# Fitting an antibody to a glutamate-bearing loop on an AMP-binding enzyme

A glutamate sits just past a proline and a threonine on one loop of our target, an AMP-binding enzyme from Nonomuraea angiospora. The binder, an antibody Fv, meets this loop and reaches across to the end of a helix and a nearby strand. All structures and binding effects described here come from computation, and however believable they look, none has been measured.

The target sequence, which may be a single domain, is: MKDVVRRAGENVSCQEVEAVLRDQPGVLDAAVIPRPDPIRGEEVWAFLQVEEVPTQPHLVRERAEAVLRGAREALARHKLPRYVSLVDRFERTPTERIVKRRLAERGEQVPTYDFGERR

The starting antibody is: VH: EVQLVQSGAEVKKPGESLKISCKGSGYTFTSYFIGWVRQMPGKGLEWMGVIKPRNSGKRYSPSFQGQVTISADKSISTAYLQWSSLKASDTAMYYCARTPEDDGSSSSFFALAVWGKGTTVTVSS VL: QSVLTQPPSASGTPGQRVTISCSGSSSISENASFYWYQQLPGTAPKLFIYRNDERPSGVPDRFSGSKSGTSASLAISGLRSEDEADYYCAANDDRRNGLVFGTGTKVTVL

Co-folded model of the target and the binder:
């Protein structure tokens, strides 16, 4: 099972991005998956487990921006998430690892901010 | 030796505030989660929530959301459980417990591996 | 109404095998991981089984855990007087996104 986002011909380690995101204020856990993109091939899609998931779009944006502000200190620009989804929980395996195979579908059902090219 | 040292017993009246503490020693405090567990007199164990001291990420049990505040001060390796207004029904033993180490590849905040000795809280008029 | 139901008590004589059930309600995920805690009288709980069947260092191998669907079982072989305690199962609960404890079982050594 590959844990890499291939963005514009570069391999971005999901684990590297996840470790940085897990350190950001208020983030309990994080998972990163690729999202298909017609220009870059794949883009970085982050899911952040937080205490309370805001429903208002401006609060979703503010939370995503705060997390990326911290992440910029530790990640090269091309590794930063384009998409940030907020969740209150993750589905996990019996060994308590995050189940990634269903996150893309779930990501279409949870508050998500798209930074576009502004990352 | 790895230890979680909890603050001493408390006797309070309804309506008073309270903040009890759990100090970790003998390990790197920010590499582990701290959970809180209530045990009412003669009753079983109840998971209250968990905190990640490194960044204050936290999760409450639905039964305790809005009833208590879990916090941590990583500069002194201490986690806290706090009430703004105690009720007689808050009379219980309160344990803190530490998870296995977070190795950065998974989160295992469900396993409560190392326990403090508990803080007795008595709330009566 | 409990999410994890255990028998209130179990008993045996020294050397016997005692089994404690932990029955999950429909709210427990089939992927739930089960834990077992021993609580000796007047003391804090101690983790005896994690992730269904793993023992922490220092827990005797006469304690074993198992899982079947949304239910779990703790077995104590070669029962000893020091095993007299309360035993709690616990599980991660997808709907609650947290840990839930079972109702507890008092084990008595006759």
């Amino acid at each position: 099972m590959k844990d890499v986002v291939r963005r514009a011909g570069e391999n971005v380690s999901c684990q590297e991005v996840e470790a940085v995101l897990r350190d950001q204020p208020g983030v309990l856990d994080a998972a990163v998956i690729p999202r298909p993109d017609p220009i870059r091939g794949e883009e970085v899609w982050a899911f952040l487990q937080v205490e309370e998931v805001p429903t208002q779009p401006h609060l979703v944006r503010e939370r995503a921006e705060a997390v990326l502000r911290g992440a910029r200190e530790a990640l090269a620009r091309h590794k930063l998430p384009r998409y940030v989804s907020l969740v209150d929980r993750f589905e996990r395996t019996p060994t308590e690892r995050i189940v990634k195979r269903r996150l893309a579908e779930r990501g279409e059902q949870v508050p998500t901010y798209d930074f576009g090219e502004r990352r | 030796e790895v230890q979680l040292v909890q603050s001493g017993a408390e006797v309070k009246k309804p309506g008073e505030s309270l903040k009890i503490s759990c100090k970790g020693s003998g390990y790197t405090f920010t590499s582990y989660f701290i959970g809180w567990v209530r045990q009412m007199p003669g009753k079983g164990l109840e998971w209250m929530g968990v905190i990640k001291p490194r960044n204050s990420g936290k999760r409450y049990s639905p039964s305790f959301q809005g009833q208590v505040t879990i916090s941590a001060d990583k500069s002194i390796s201490t986690a806290y459980l706090q009430w703004s207004s105690l009720k007689a029904s808050d009379t219980a033993m309160y344990y803190c417990a530490r998870t296995p180490e977070d190795d950065g590849s998974s989160s295992s905040f469900f396993a409560l591996a190392v326990w403090g000795k508990g803080t007795t809280v008595t709330v009566s008029s | 109404q409990s999410v994890l139901t255990q028998p209130p008590s179990a008993s045996g004589t020294p050397g016997q095998r005692v089994t404690i059930s932990c029955s999950g309600s429909s709210s427990i995920s089939e992927n739930a991981s089960f834990y077992w805690y021993q609580q000796l009288p007047g003391t804090a709980p101690k983790l005896f089984i994690y992730r269904n069947d793993e023992r922490p260092s220092g827990v005797p191998d006469r304690f074993s855990g198992s899982k079947s669907g949304t239910s779990a079982s703790l077995a104590i072989s070669g029962l000893r007087s020091e095993d007299e305690a309360d035993y709690y199962c616990a599980a991660n609960d997808d709907r609650r996104n947290g840990l839930v404890f079972g109702t507890g079982t008092k084990v008595t050594v006759l």

Numbering runs sequentially along each chain. Antibody residues carry a VH or VL label, and unlabelled residues belong to the target.

The glutamate is Glu96, which initially hydrogen-bonds with VH Ser108 and VL Tyr35. At the helix end, VH Lys52 and VH Asn55 bond to the backbone around Arg22, while VH Arg54 forms a salt bridge with Asp23. Each design is compared with its parent, the best design up to that point.

## VH p.Phe33Val and p.Gly57Lys

Together, VH p.Phe33Val and p.Gly57Lys are predicted to be very harmful. In the parent, VH Phe33 in CDR-H1 brushes Leu28, and VH Gly57 in CDR-H2 lies lightly against Gly26, Val27 and Leu28. The variant has no reliable modelled placement. Losing the ring could matter, as could crowding from the long lysine, but this design cannot separate them.

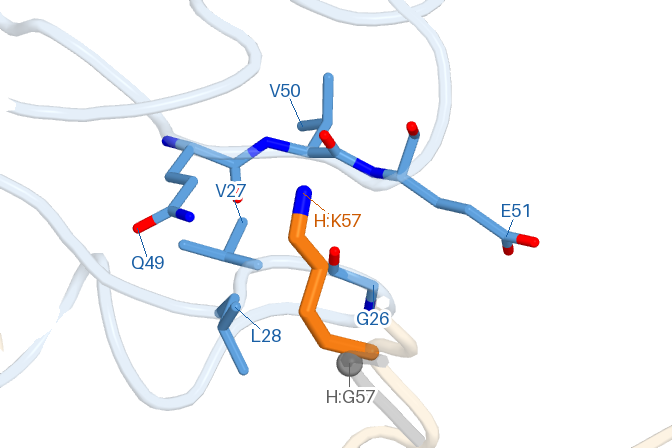
VH p.Gly57Lys overlaid on the parent's pose near Gly26, Val27 and Leu28, with the old side chain gray, the new one orange and target residues blue. These views use one predicted model apiece and draw its polar contacts as dashes; the description keeps to bonds found in a majority of the models.

## VH p.Gly57Tyr

With VH p.Gly57Tyr alone, predicted binding is much weaker. Again no convincing complex emerges. Glycine has no side chain and already grazes Gly26 through Leu28, so there is probably too little room for a tyrosine ring. The same crowding could apply to lysine.

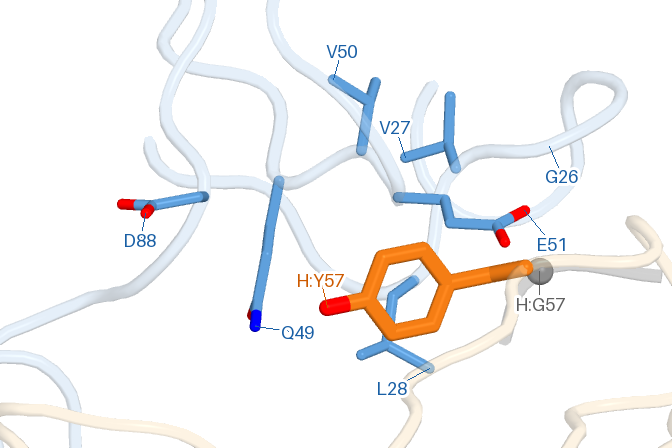
VH p.Gly57Tyr overlaid on the parent's pose beside Gly26, Val27 and Leu28.

## VL p.Arg51Tyr

VL p.Arg51Tyr, in CDR-L2, is expected to hurt. Tyrosine rests against Thr95 and Glu96 just as arginine does, but VL Ser33 stops packing on Glu96 and VL Asn97 stops packing on Arg89. The change also removes a positive charge beside the glutamate, a plausible cost that a ring cannot repay.

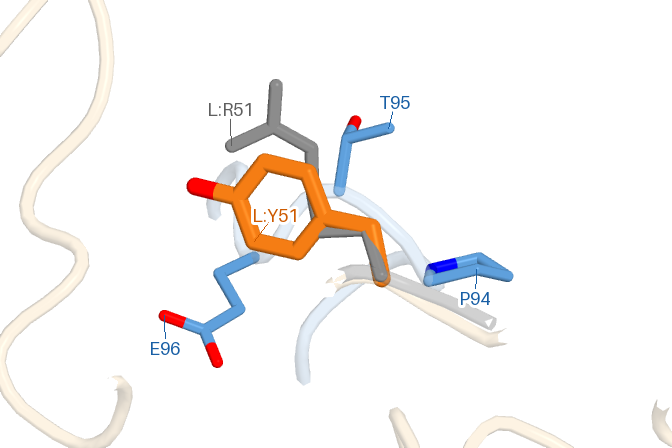
VL p.Arg51Tyr next to Pro94, Thr95 and Glu96.

## VH p.Phe110Leu

VH p.Phe110Leu is predicted to be harmless, with no real gain either. This CDR-H3 phenylalanine only skims Arg92, and leucine makes no lasting contact with the target, so that touch seems to count for little. The parent stays.

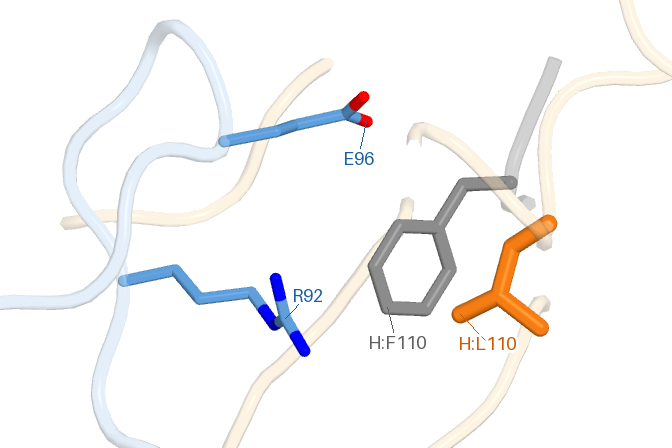
VH p.Phe110Leu near Arg92 and Glu96.

## VL p.Arg51Phe

Predicted affinity is lower with VL p.Arg51Phe. The ring keeps the contacts with Thr95 and Glu96, while VL Asn97 again loses its packing on Arg89. Rings with and without a hydroxyl both fall short, which suggests that arginine's charge or flexibility is what suits this acidic spot.

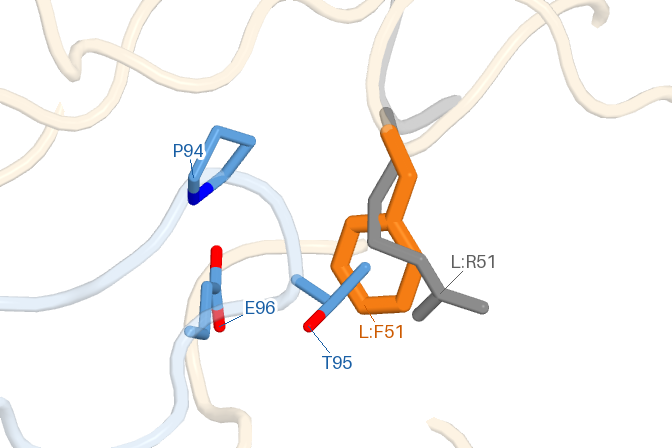
VL p.Arg51Phe beside Pro94, Thr95 and Glu96.

## VH p.Gly104Gln

VH p.Gly104Gln, in CDR-H3, is predicted to strengthen binding. Neither glycine nor glutamine holds a steady target contact here, so direct interactions do not explain the result. New packing appears elsewhere: VH Asn55 on Asp23, VH Ser108 on Glu96 and VL Asn31 on Thr93. Replacing a flexible glycine may help the loop settle. This design becomes the parent.

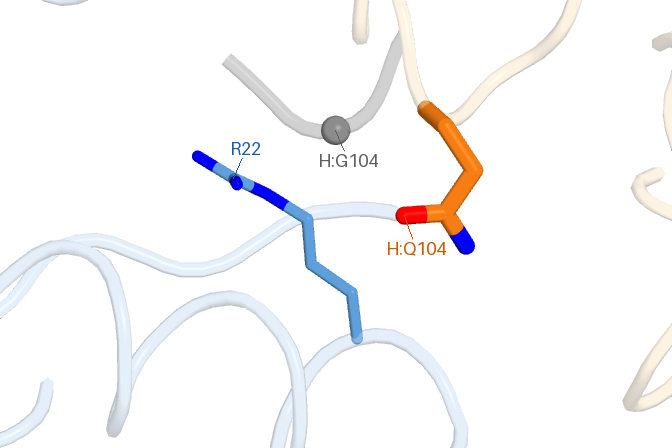
VH p.Gly104Gln near Arg22.

## VH p.Ser107Asp

VH p.Ser107Asp is expected to hurt badly. The parent's CDR-H3 serine hydrogen-bonds to Asp29, whereas the variant cannot be placed on the target with confidence. Aspartate swaps a hydroxyl donor for a negative charge facing another negative charge, making repulsion a likely cause.

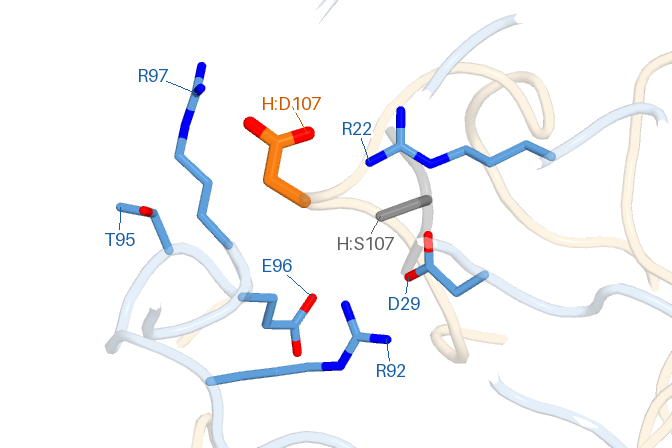
VH p.Ser107Asp overlaid on the parent's pose among Asp29, Arg92, Glu96 and Arg97.

## VH p.Gly57Ala and p.Phe109Gln

The pairing of VH p.Gly57Ala and p.Phe109Gln is predicted to be helpful. Alanine turns glycine's faint touch into packing on Gly26 and Leu28, so a methyl group apparently fits where larger side chains may not. In CDR-H3, VH Gln109 gives up phenylalanine's packing on Leu28 for a hydrogen bond to Gln49.

Elsewhere, VL Asn92 gains a bond to Glu96, VL Asp94 packs on Glu91, and the backbone of VH Lys58 bonds to Glu51. VH Phe33 and VH Lys52 no longer pack on Leu28, nor VH Asn55 on Asp23. Neither change can take sole credit, and both carry forward.

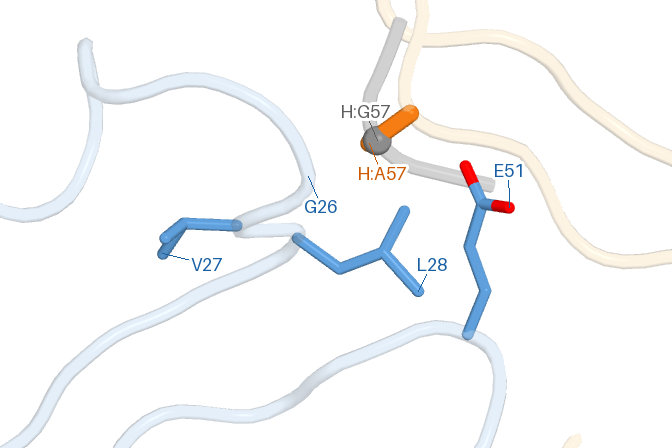
VH p.Gly57Ala beside Gly26, Val27 and Leu28.

## VL p.Tyr35His

VL p.Tyr35His, in CDR-L1, is predicted to weaken binding sharply. Histidine still hydrogen-bonds to Glu96, and VH Ala57 adds packing on Val27. However, the newly gained contacts of VL Asn92, VL Asp94 and VH Lys58 disappear. The shorter side chain may reach Glu96 only by shifting the interface. Keeping a hydrogen bond does not guarantee keeping its surroundings.

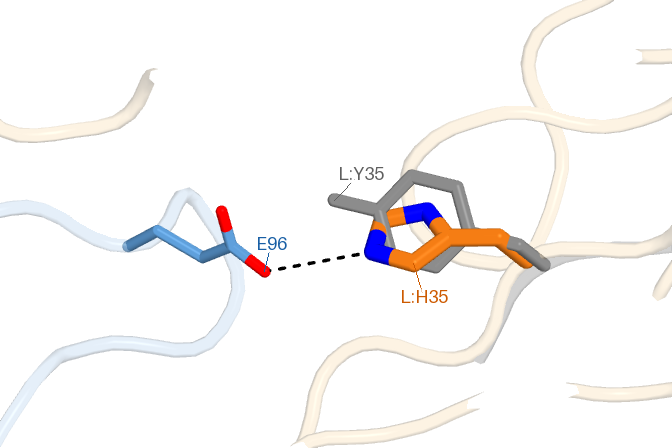
VL p.Tyr35His next to Glu96.

## VH p.Lys58Arg, p.Arg59Lys and p.Asp103Tyr

Predicted affinity is higher when VH p.Lys58Arg, p.Arg59Lys and p.Asp103Tyr are combined. The CDR-H2 swaps keep their charges and sit at the fringe. VH Arg58 loses the backbone bond to Glu51, merely brushing it and Leu28, while VH Lys59 grazes Leu28 as arginine does.

In CDR-H3, the aspartate's salt bridge with Arg97 gives way to a tyrosine that packs on Arg22 and hydrogen-bonds to Asp23. A ring tipped with a hydroxyl is a natural match for that pair. VH Gln104 now bonds to the Ala19 backbone, VH Lys52 regains its packing on Leu28, and VH Ala57 packs on Val27, although VL Arg51 stops packing on Glu96. The tyrosine is a tempting explanation, but it is never tested alone. All three changes enter the parent.

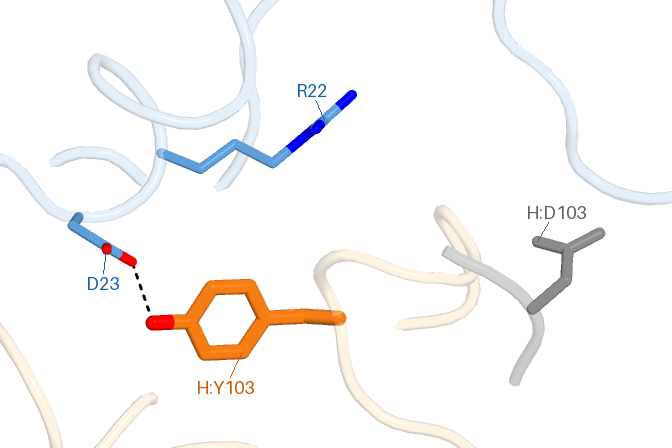
VH p.Asp103Tyr beside Arg22 and Asp23, with the parent overlaid on the new pose.

## VH p.Lys52Phe, p.Asn55Trp and p.Ser108Ala

Combining VH p.Lys52Phe, p.Asn55Trp and p.Ser108Ala is predicted to be severely harmful. In the parent, VH Lys52 bonds to the backbone of Arg22, Val27 and Leu28, VH Asn55 to that of Arg22, Gln24 and Val27, and VH Ser108 to Glu96. The variant yields no trustworthy pose. Bulky rings are probably poor substitutes for these backbone partners, and alanine lacks serine's hydroxyl, but the blame cannot be apportioned.

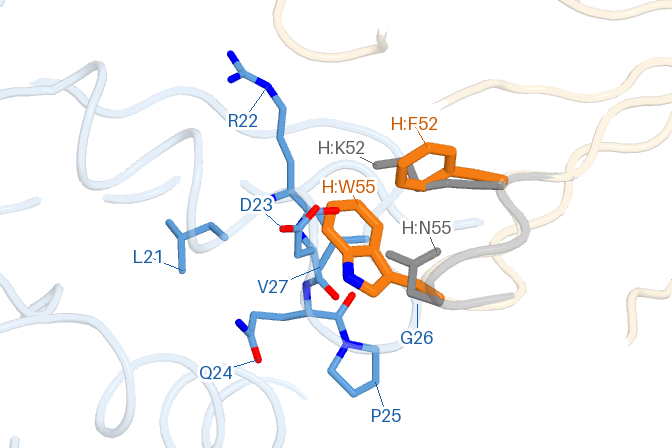
VH p.Asn55Trp and p.Lys52Phe overlaid on the parent's pose along Leu21 through Val27.

## VH p.Arg58Gly and VL p.Ser33Lys

Predicted binding is weaker with VH p.Arg58Gly and VL p.Ser33Lys. Glycine keeps arginine's faint contact with Leu28 and Glu51, and VH Tyr60 gains a backbone bond to Glu51. In CDR-L1, VL Ser33 bonds to Glu96 and the Pro94 backbone. Lysine still packs on those residues but bonds instead to the backbone of Arg92 and Thr93, and VL Asn92 also loses its bond to Glu96. A thinner network around the glutamate may be the cost, though either change could contribute.

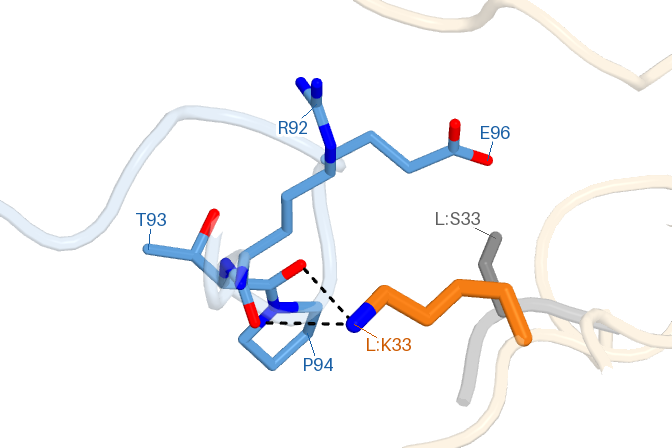
VL p.Ser33Lys among Arg92, Thr93, Pro94 and Glu96.

## VH p.Ser108Asn

VH p.Ser108Asn leaves predicted affinity essentially unchanged. Asparagine preserves serine's hydrogen bond to Glu96 and adds packing there. VH Ser107 gains packing on Arg92 and a backbone-to-backbone bond with Glu96, but VH Glu101 comes close to Glu96, where repulsion may offset those gains. The parent keeps its serine.

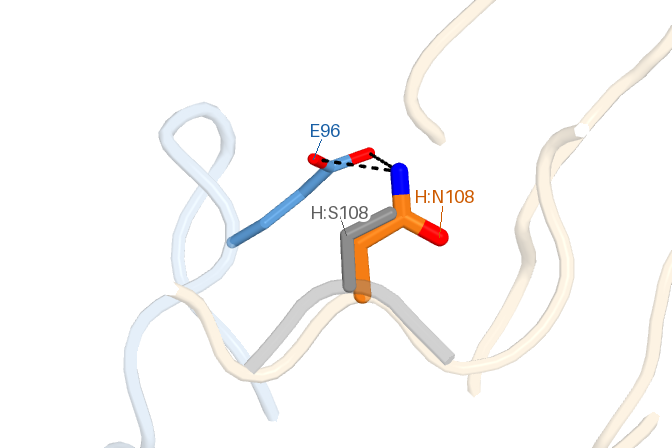
VH p.Ser108Asn next to Glu96.

## VH p.Lys52Arg, p.Tyr103Trp and p.Ser108Phe

The set of VH p.Lys52Arg, p.Tyr103Trp and p.Ser108Phe is expected to hurt greatly. VH Arg52 keeps the bond to the Arg22 backbone and adds a salt bridge with Asp23, but lets go of Val27 and Leu28. VH Trp103 packs on Arg22 and Asp29 without tyrosine's bond to Asp23, and VH Phe108 packs on Glu96 without serine's bond. VH Gln104 also loses its hold on Ala19 and its bond to Arg22. Together, the larger side chains seem to sacrifice well-placed hydrogen bonds for less useful contacts.

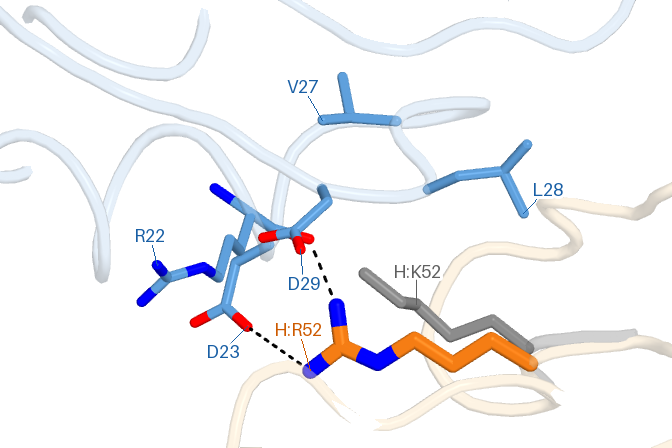
VH p.Lys52Arg near Arg22, Asp23, Val27 and Leu28.

## The best design

The best design carries VH p.Gly57Ala, p.Lys58Arg, p.Arg59Lys, p.Asp103Tyr, p.Gly104Gln and p.Phe109Gln, with VL unchanged. Its predicted binding is far stronger than the starting antibody's, and its interface is modelled with confidence.

Its sequence is: VH: EVQLVQSGAEVKKPGESLKISCKGSGYTFTSYFIGWVRQMPGKGLEWMGVIKPRNSARKYSPSFQGQVTISADKSISTAYLQWSSLKASDTAMYYCARTPEDYQSSSSQFALAVWGKGTTVTVSS VL: QSVLTQPPSASGTPGQRVTISCSGSSSISENASFYWYQQLPGTAPKLFIYRNDERPSGVPDRFSGSKSGTSASLAISGLRSEDEADYYCAANDDRRNGLVFGTGTKVTVL

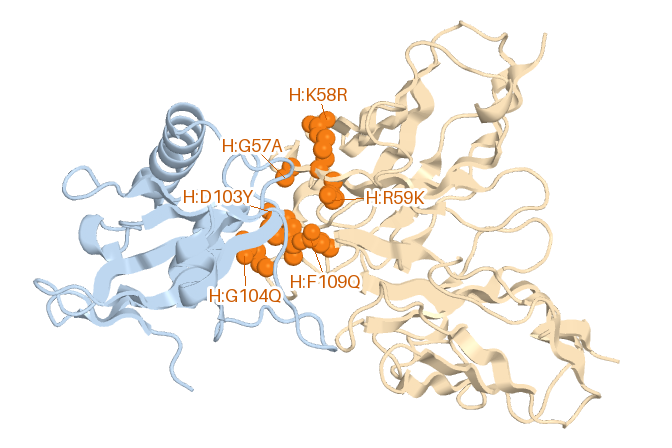
The final complex, with the target pale blue, the antibody pale orange and side chains that differ from the start shown as orange spheres.

## What this target wants

Around Glu96, the predictions favor hydrogen-bond donors of the right reach: VL Ser33, VL Tyr35, VL Asn92, and serine or asparagine at VH 108. They also favor a positive charge at VL 51, where arginine forms a salt bridge with Glu96 in the final model.

At the helix end, they favor keeping VH Lys52 and VH Asn55 as backbone partners. VH Tyr103 and VH Gln104 add packing and polar contacts with Arg22 and Asp23, beside the salt bridge from VH Arg54. VH 57 suits a very small side chain against Gly26 through Leu28, VH 107 a neutral hydroxyl facing Asp29, and VH 109 accommodates an amide facing Gln49. VH 110 tolerates either phenylalanine or leucine.

The predictions argue against bulk at VH 57, an acid at VH 107, aromatic rings at VL 51 and histidine at VL 35. Less certainly, since those changes come in groups, they also disfavor trading the hydrogen bonds of VH 52, VH 55 and VH 108 for larger side chains.